Interviewer: The target is a DUF1801 domain-containing protein from Microbacteriaceae: MAKPVDVSGTLDELDHPLRADIDEVRALVMGINPDISEQWKWNAPTFSYGGDYLFTFHLRPTDYLHLVVHHPDAPSVASELLEGDYKDGRRMIFLRGHDDVQARRDELERVIRELVRRTRER

The starting design is a 74-residue minibinder: MTEEEKKRLEEAENMKMAAEFLPDDEALIAYKKLIEEYKKGGISLEEAIERMKKVSSEEDFEIFMEFAFPGLRR

In silico complex, binder last:
Amino acid sequence: MAKPVDVSGTLDELDHPLRADIDEVRALVMGINPDISEQWKWNAPTFSYGGDYLFTFHLRPTDYLHLVVHHPDAPSVASELLEGDYKDGRRMIFLRGHDDVQARRDELERVIRELVRRTRER
Amino acid sequence: MTEEEKKRLEEAENMKMAAEFLPDDEALIAYKKLIEEYKKGGISLEEAIERMKKVSSEEDFEIFMEFAFPGLRR
Repeated sequence: MAKPVDVSGTLDELDHPLRADIDEVRALVMGINPDISEQWKWNAPTFSYGGDYLFTFHLRPTDYLHLVVHHPDAPSVASELLEGDYKDGRRMIFLRGHDDVQARRDELERVIRELVRRTRER
Repeated sequence: MTEEEKKRLEEAENMKMAAEFLPDDEALIAYKKLIEEYKKGGISLEEAIERMKKVSSEEDFEIFMEFAFPGLRR
């Protein structure tokens, strides 16, 4: 059985070009609710609340951030950030540069708070 | 388009997204090729999955399967 992976340490080794923006999103998300957890899963930072996944970073792209939102209620959350019409219910968020992260910061927070609320009120 | 073709196309799209989580570029290329063969009806789903299992590590295959099949409906 493998030990839990240190997400920050693993990102240090990966040396991703958008590390500052990754960290900003990580900090935003972890600041929403003390019961949100972060783990290294699917080769990226993965966030969970209350037995539901929230999203996983997709780190293969190096010039934008891609978040795979796989929370069961993602299709029900109305937001311009949530792209795609995947039949399995997953949605995508793309953040295209530091300025885009800043501009969409409040809406990203709102989306994650809504997913947390939907899990909590289940 | 038949119901079988619709299902095959939908599954192929799910698998293509799941393959993007693979860290190994050679495995990703091989998976995309197999997914395209499945999409075209040239091999069965069972055969595509069997061949994917053989061209990547067990860990990478498990990551792919979790994203491609039921792990994303939680």

What is the site like?

Designer: The target's strands carry K41, Y53, T56, V68 and M92, and its loops add W42, N43, H58, R60, H70, K87, D88 and R90. The starting binder has no reliable placement, so its contacts are unknown. All structures and binding effects here are computed from modelled interfaces, not measured.

Interviewer: The first step swaps residues in binder helices 1 and 4. True or false: F21L/E66L weakens binding.

Designer: True, in the prediction. The binder still has no settled pose, and neither swap can be blamed alone. The start remains the current lead.

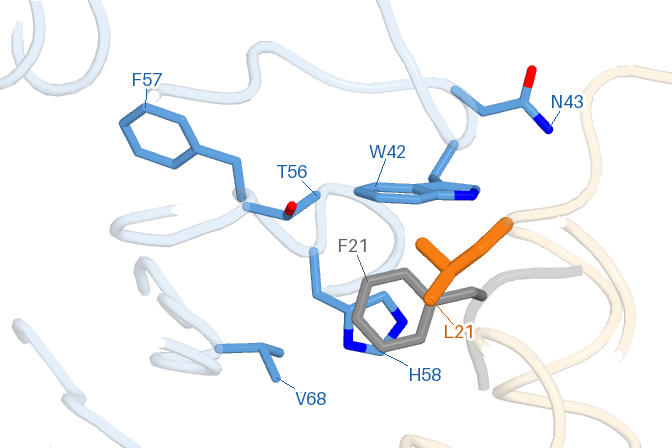
F21L near the target's W42, T56 and H58, with the old side chain gray, the new one orange and target residues blue. Dashes in these pictures mark polar contacts in a single prediction; the text counts only contacts that most of the models share.

Interviewer: Would M17Y, in helix 1, leave binding unaffected?

Designer: No, predicted binding drops. Tyrosine is bulkier and stiffer than methionine, but without a dependable pose the cause is unclear.

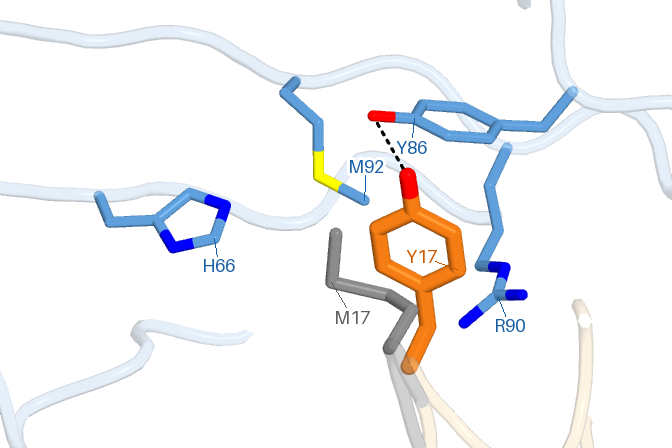
M17Y beside the target's Y86, R90 and M92.

Interviewer: How does M17D compare with the current lead?

Designer: It is predicted to fall short, again with no firm placement. Putting a charge in place of a hydrophobic side chain may be the cost.

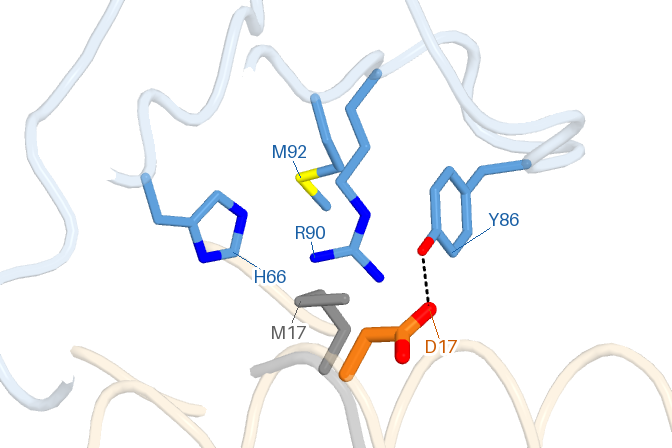
M17D with the target's Y86, R90 and M92.

Interviewer: Characterise the effect of R74H, at the binder's tail.

Designer: Neutral: modelled binding is about the same and the pose stays uncertain, so we keep arginine.

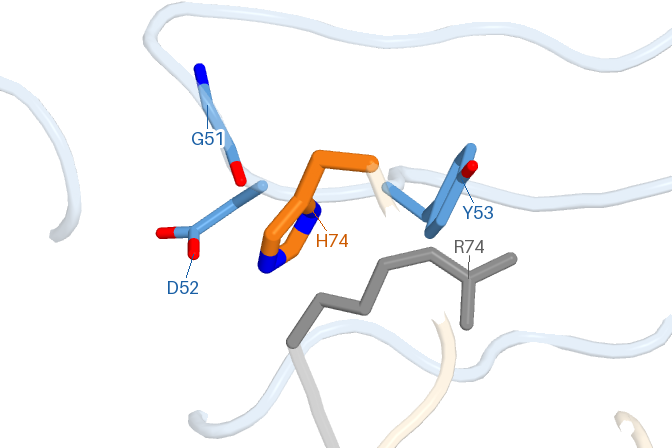
R74H near the target's D52 and Y53, with the old binder laid onto the new pose.

Interviewer: True or false: N14D, in helix 1, makes a weaker binder.

Designer: True, it is predicted to be weaker. The swap adds negative charge at nearly the same size, but there are no trustworthy contacts to explain the loss.

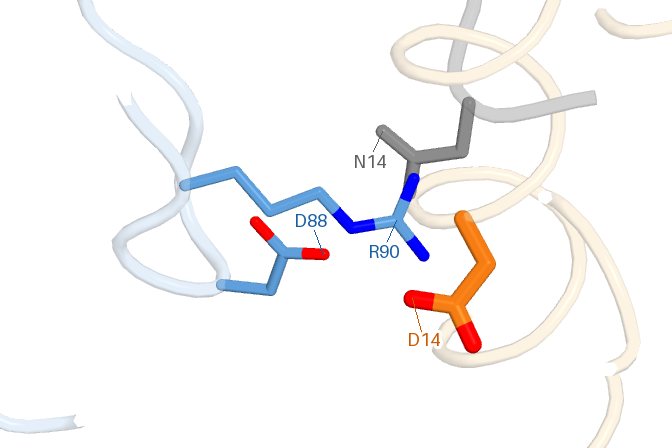
N14D near the target's D88 and R90.

Interviewer: Would L72Q/R74M, at the end of helix 4 and in the tail, leave binding unaffected?

Designer: Yes, essentially, by the prediction. The binder still does not settle, and neither swap is kept.

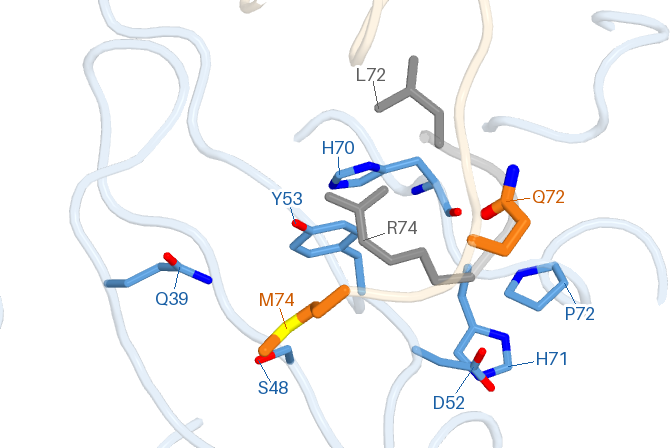
L72Q/R74M near the target's Y53, H70 and H71, with the old binder laid onto the new pose.

Interviewer: How does P70F, in helix 4, compare with the current lead?

Designer: It is predicted to outperform it by a wide margin, and becomes the current lead. The binder now has a credible pose, yet its F70 makes no consistent target contact, so contacts at that position don't explain the gain. Proline lacks the backbone hydrogen a helix uses for bonding, so removing it may steady helix 4.

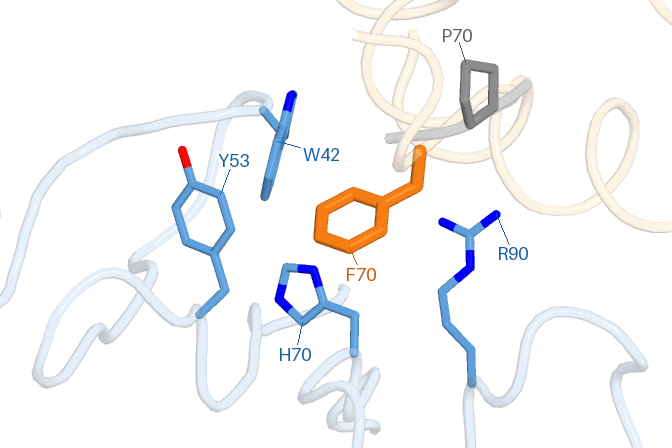
P70F with the target's W42, Y53, H70 and R90.

Interviewer: Binder E66 now forms a salt bridge with the target's K41 and rests against W42. Characterise E66D.

Designer: Unfavourable: predicted binding suffers. The pose shifts, and D66 instead pairs with the target's R60 and makes a backbone hydrogen bond to N43. Aspartate is one carbon shorter and probably cannot hold the original arrangement.

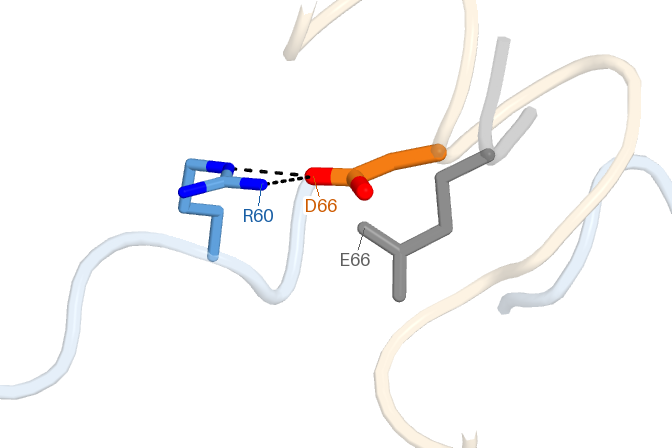
E66D and the target's R60, with the old binder laid onto the new pose.

Interviewer: Binder L28, in helix 2, only grazes the target's R60. True or false: L28R weakens binding.

Designer: True, and the predicted loss is large. R28 lies against R60, putting two positive charges together. Binder E20 also loses its packing against the target's H58, while binder F21 and L22 lose backbone hydrogen bonds to N43 and R60. Repulsion probably unsettles that whole stretch.

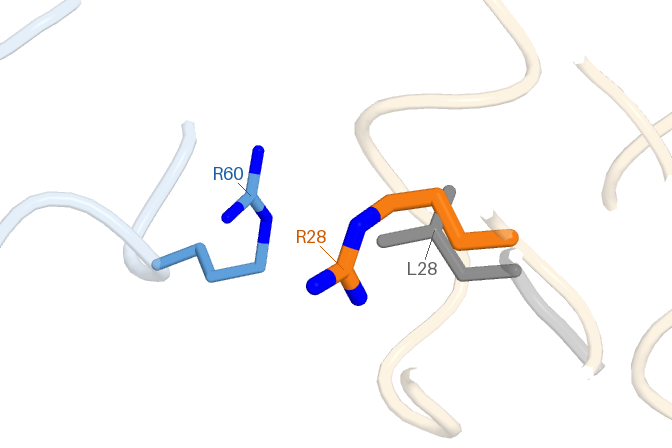
L28R beside the target's R60.

Interviewer: Binder E20, in helix 1, leans on the target's H58 and holds R60 by a salt bridge and a backbone hydrogen bond. Would E20D leave binding unaffected?

Designer: No, it is expected to drop. D20 still touches H58 and makes backbone hydrogen bonds to both residues, but the salt bridge is gone. The charge apparently needs glutamate's reach.

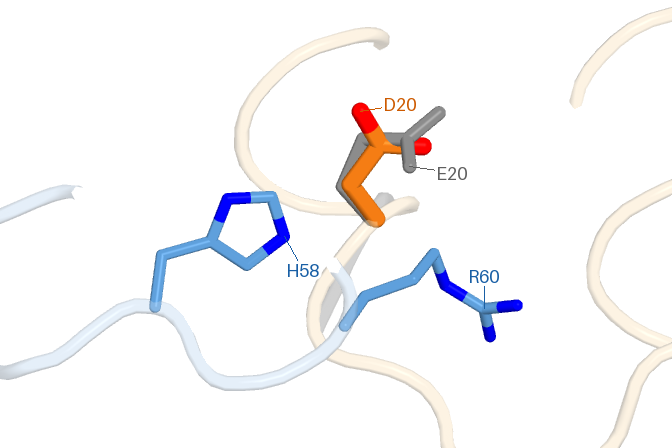
E20D with the target's H58 and R60.

Interviewer: Binder F70 has no lasting target contact. How does F70Y compare?

Designer: It closely matches the current lead in predicted affinity. Y70 finds no steady partner either, so the hydroxyl seems to add nothing. Phenylalanine stays.

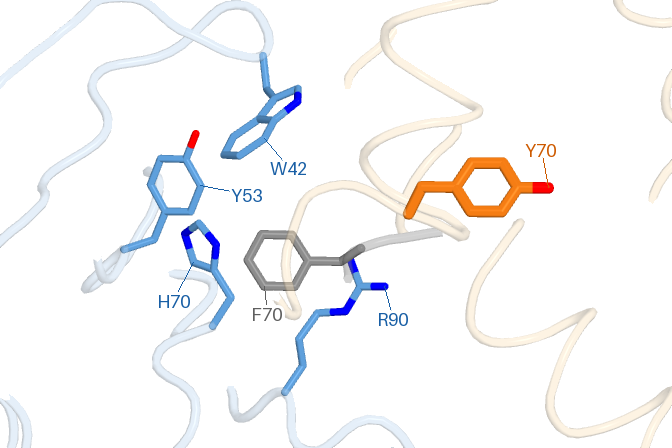
F70Y near the target's Y53, H70 and R90.

Interviewer: Return to binder L28 and its light touch on the target's R60. Characterise L28W.

Designer: Neutral in the prediction, so leucine stays. W28 packs against R60, and binder M17 and P23 gain contacts with the target's M92 and N43, to no clear benefit. The position seems to tolerate bulk, which points to charge as arginine's problem.

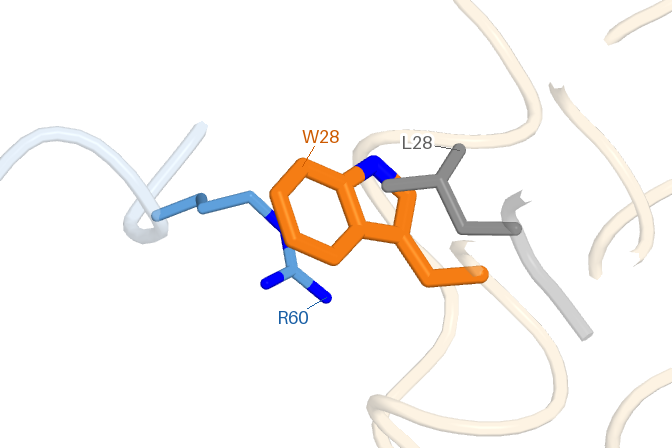
L28W beside the target's R60.

Interviewer: Binder F67, in helix 4, packs against the target's W42 and V68 and makes a backbone hydrogen bond to R90. True or false: F67T weakens binding.

Designer: True, predicted binding is far weaker, and the pose is no longer reliable. Small, polar threonine cannot cover the same hydrophobic surface and suits helices less well. The ring is probably an anchor.

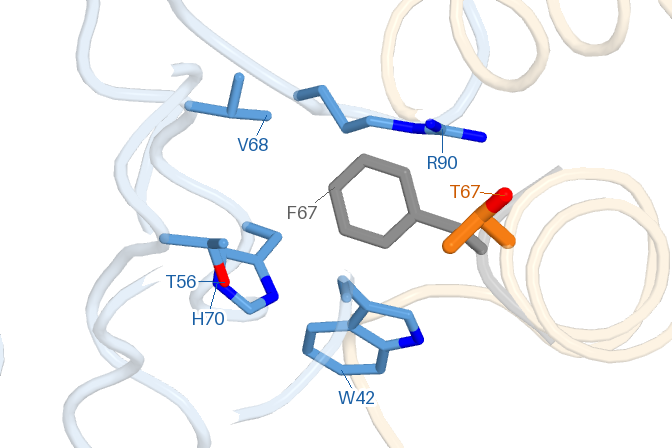
F67T among the target's W42, V68, H70 and R90.

Interviewer: Binder M17 rests on the target's Y86 and R90. Would M17L leave binding unaffected?

Designer: No, predicted binding rises, and this becomes the current lead. L17 keeps both contacts and adds the target's V68 and M92. A compact hydrophobic side chain seems to fit this patch. That agrees with tyrosine and aspartate faring worse, though they come before P70F.

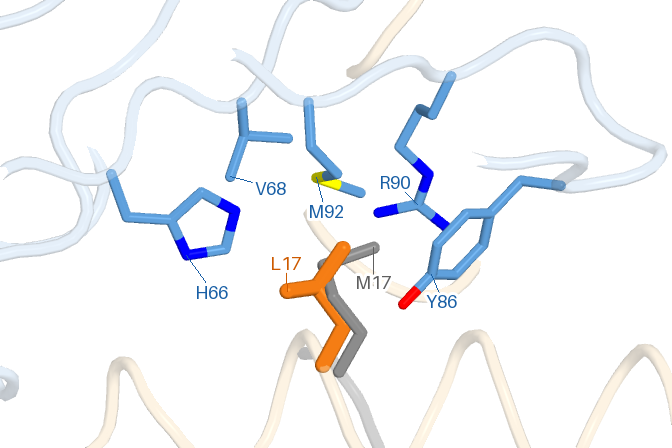
M17L among the target's V68, Y86, R90 and M92.

Interviewer: In this lead, binder E66 pairs with the target's K41, and both hydrogen-bonds to and packs against W42. How does E66D compare here?

Designer: It is predicted to fall short. D66 keeps only the packing against W42. Losing both polar contacts again suggests that side-chain length matters.

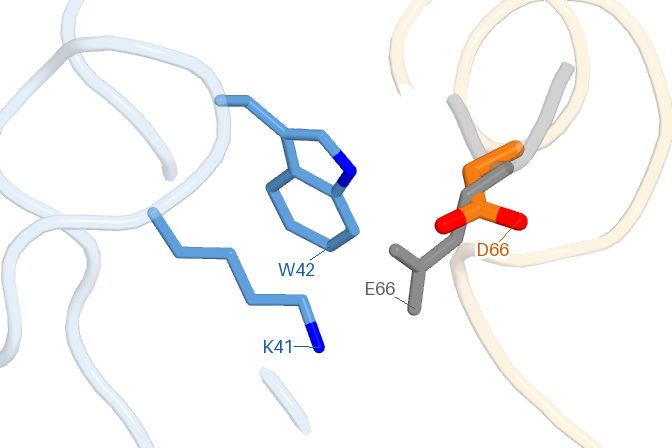
E66D with the target's K41 and W42.

Interviewer: Binder N14 hydrogen-bonds to the target's D88, and binder I63, in helix 4, sits against W42. Characterise N14I/I63V.

Designer: Favourable: predicted binding improves, and both swaps join the current lead. I14 trades the hydrogen bond for packing against the target's Y86 and D88, V63 still meets W42, and binder A68 gains a backbone hydrogen bond to R90. The new packing may help, whereas aspartate at 14 could have been repelled by D88, but neither swap is isolated.

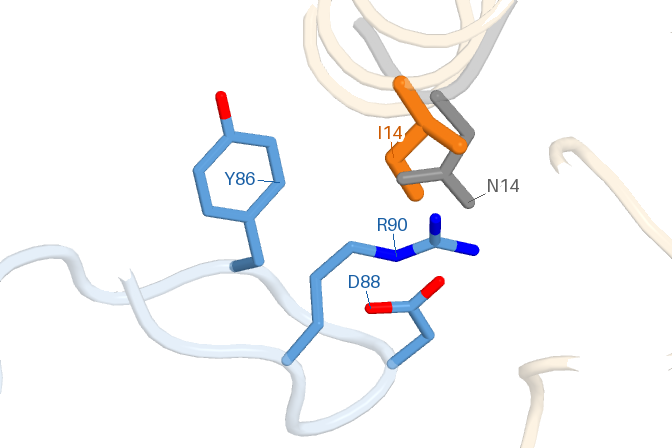
N14I near the target's Y86, D88 and R90.

Interviewer: Binder G71, in helix 4, just brushes the target's Y53. True or false: G71Y weakens binding.

Designer: False, it is predicted to bind more strongly and becomes the current lead. Y71 hydrogen-bonds to the target's H70 and packs against H70, D88 and R90. Binder F67 gains contact with that histidine, and binder R74 touches D88 and hydrogen-bonds to its backbone. Meanwhile binder I14 loses Y86 and D88, and L17 loses Y86. The ring probably fills space that glycine leaves empty, outweighing those losses.

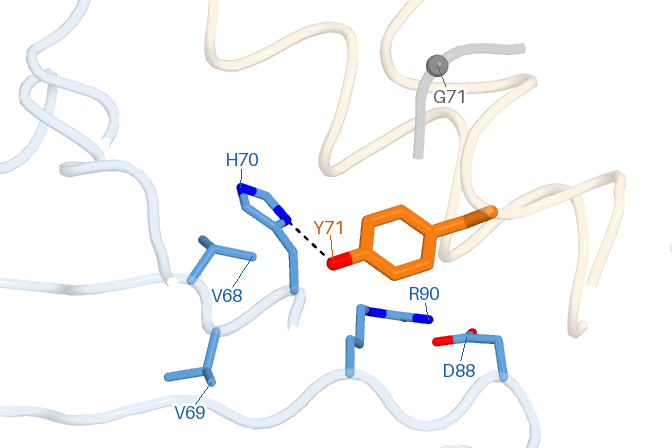
G71Y with the target's H70, D88 and R90, with the old binder laid onto the new pose.

Interviewer: Which design is best overall?

Designer: That one, carrying N14I/M17L/I63V/P70F/G71Y. It has a confidently modelled interface and is predicted to bind far better than the start: MTEEEKKRLEEAEIMKLAAEFLPDDEALIAYKKLIEEYKKGGISLEEAIERMKKVSSEEDFEVFMEFAFFYLRR

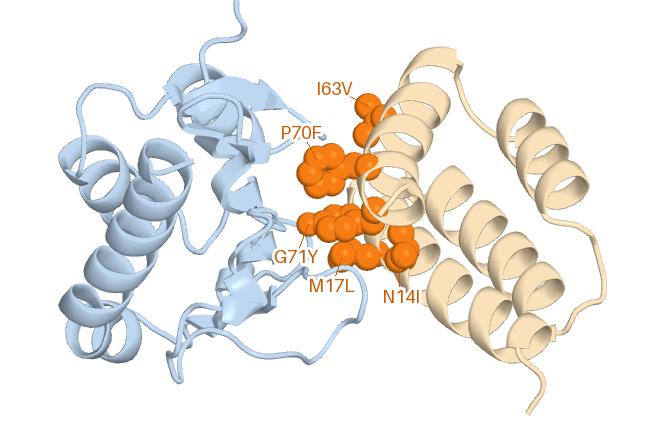
The final complex, with the target pale blue, the binder pale orange and side chains that differ from the start as orange spheres.

Interviewer: What does this target want from a binder?

Designer: The predictions favor a hydrophobic centre, with binder F21, V63 and F67 against the target's W42, and a compact leucine at binder 17 against V68. They also favor aromatic residues at binder 70 and 71, in place of proline and glycine. In the final model both meet the target's H70, and F70 reaches Y53 too.

Around that centre, the models favor acidic partners for the target's positive charges. Binder E20 pairs with R60 and E66 with K41, and both do better as glutamate than aspartate. Binder D25 and E10 add salt bridges to R60 and K87, though no swap probes them.

The predictions argue most strongly against a positive charge at binder 28, threonine in place of the ring at 67, and proline at 70. They also disfavor aspartate at 14, and tyrosine or aspartate at 17.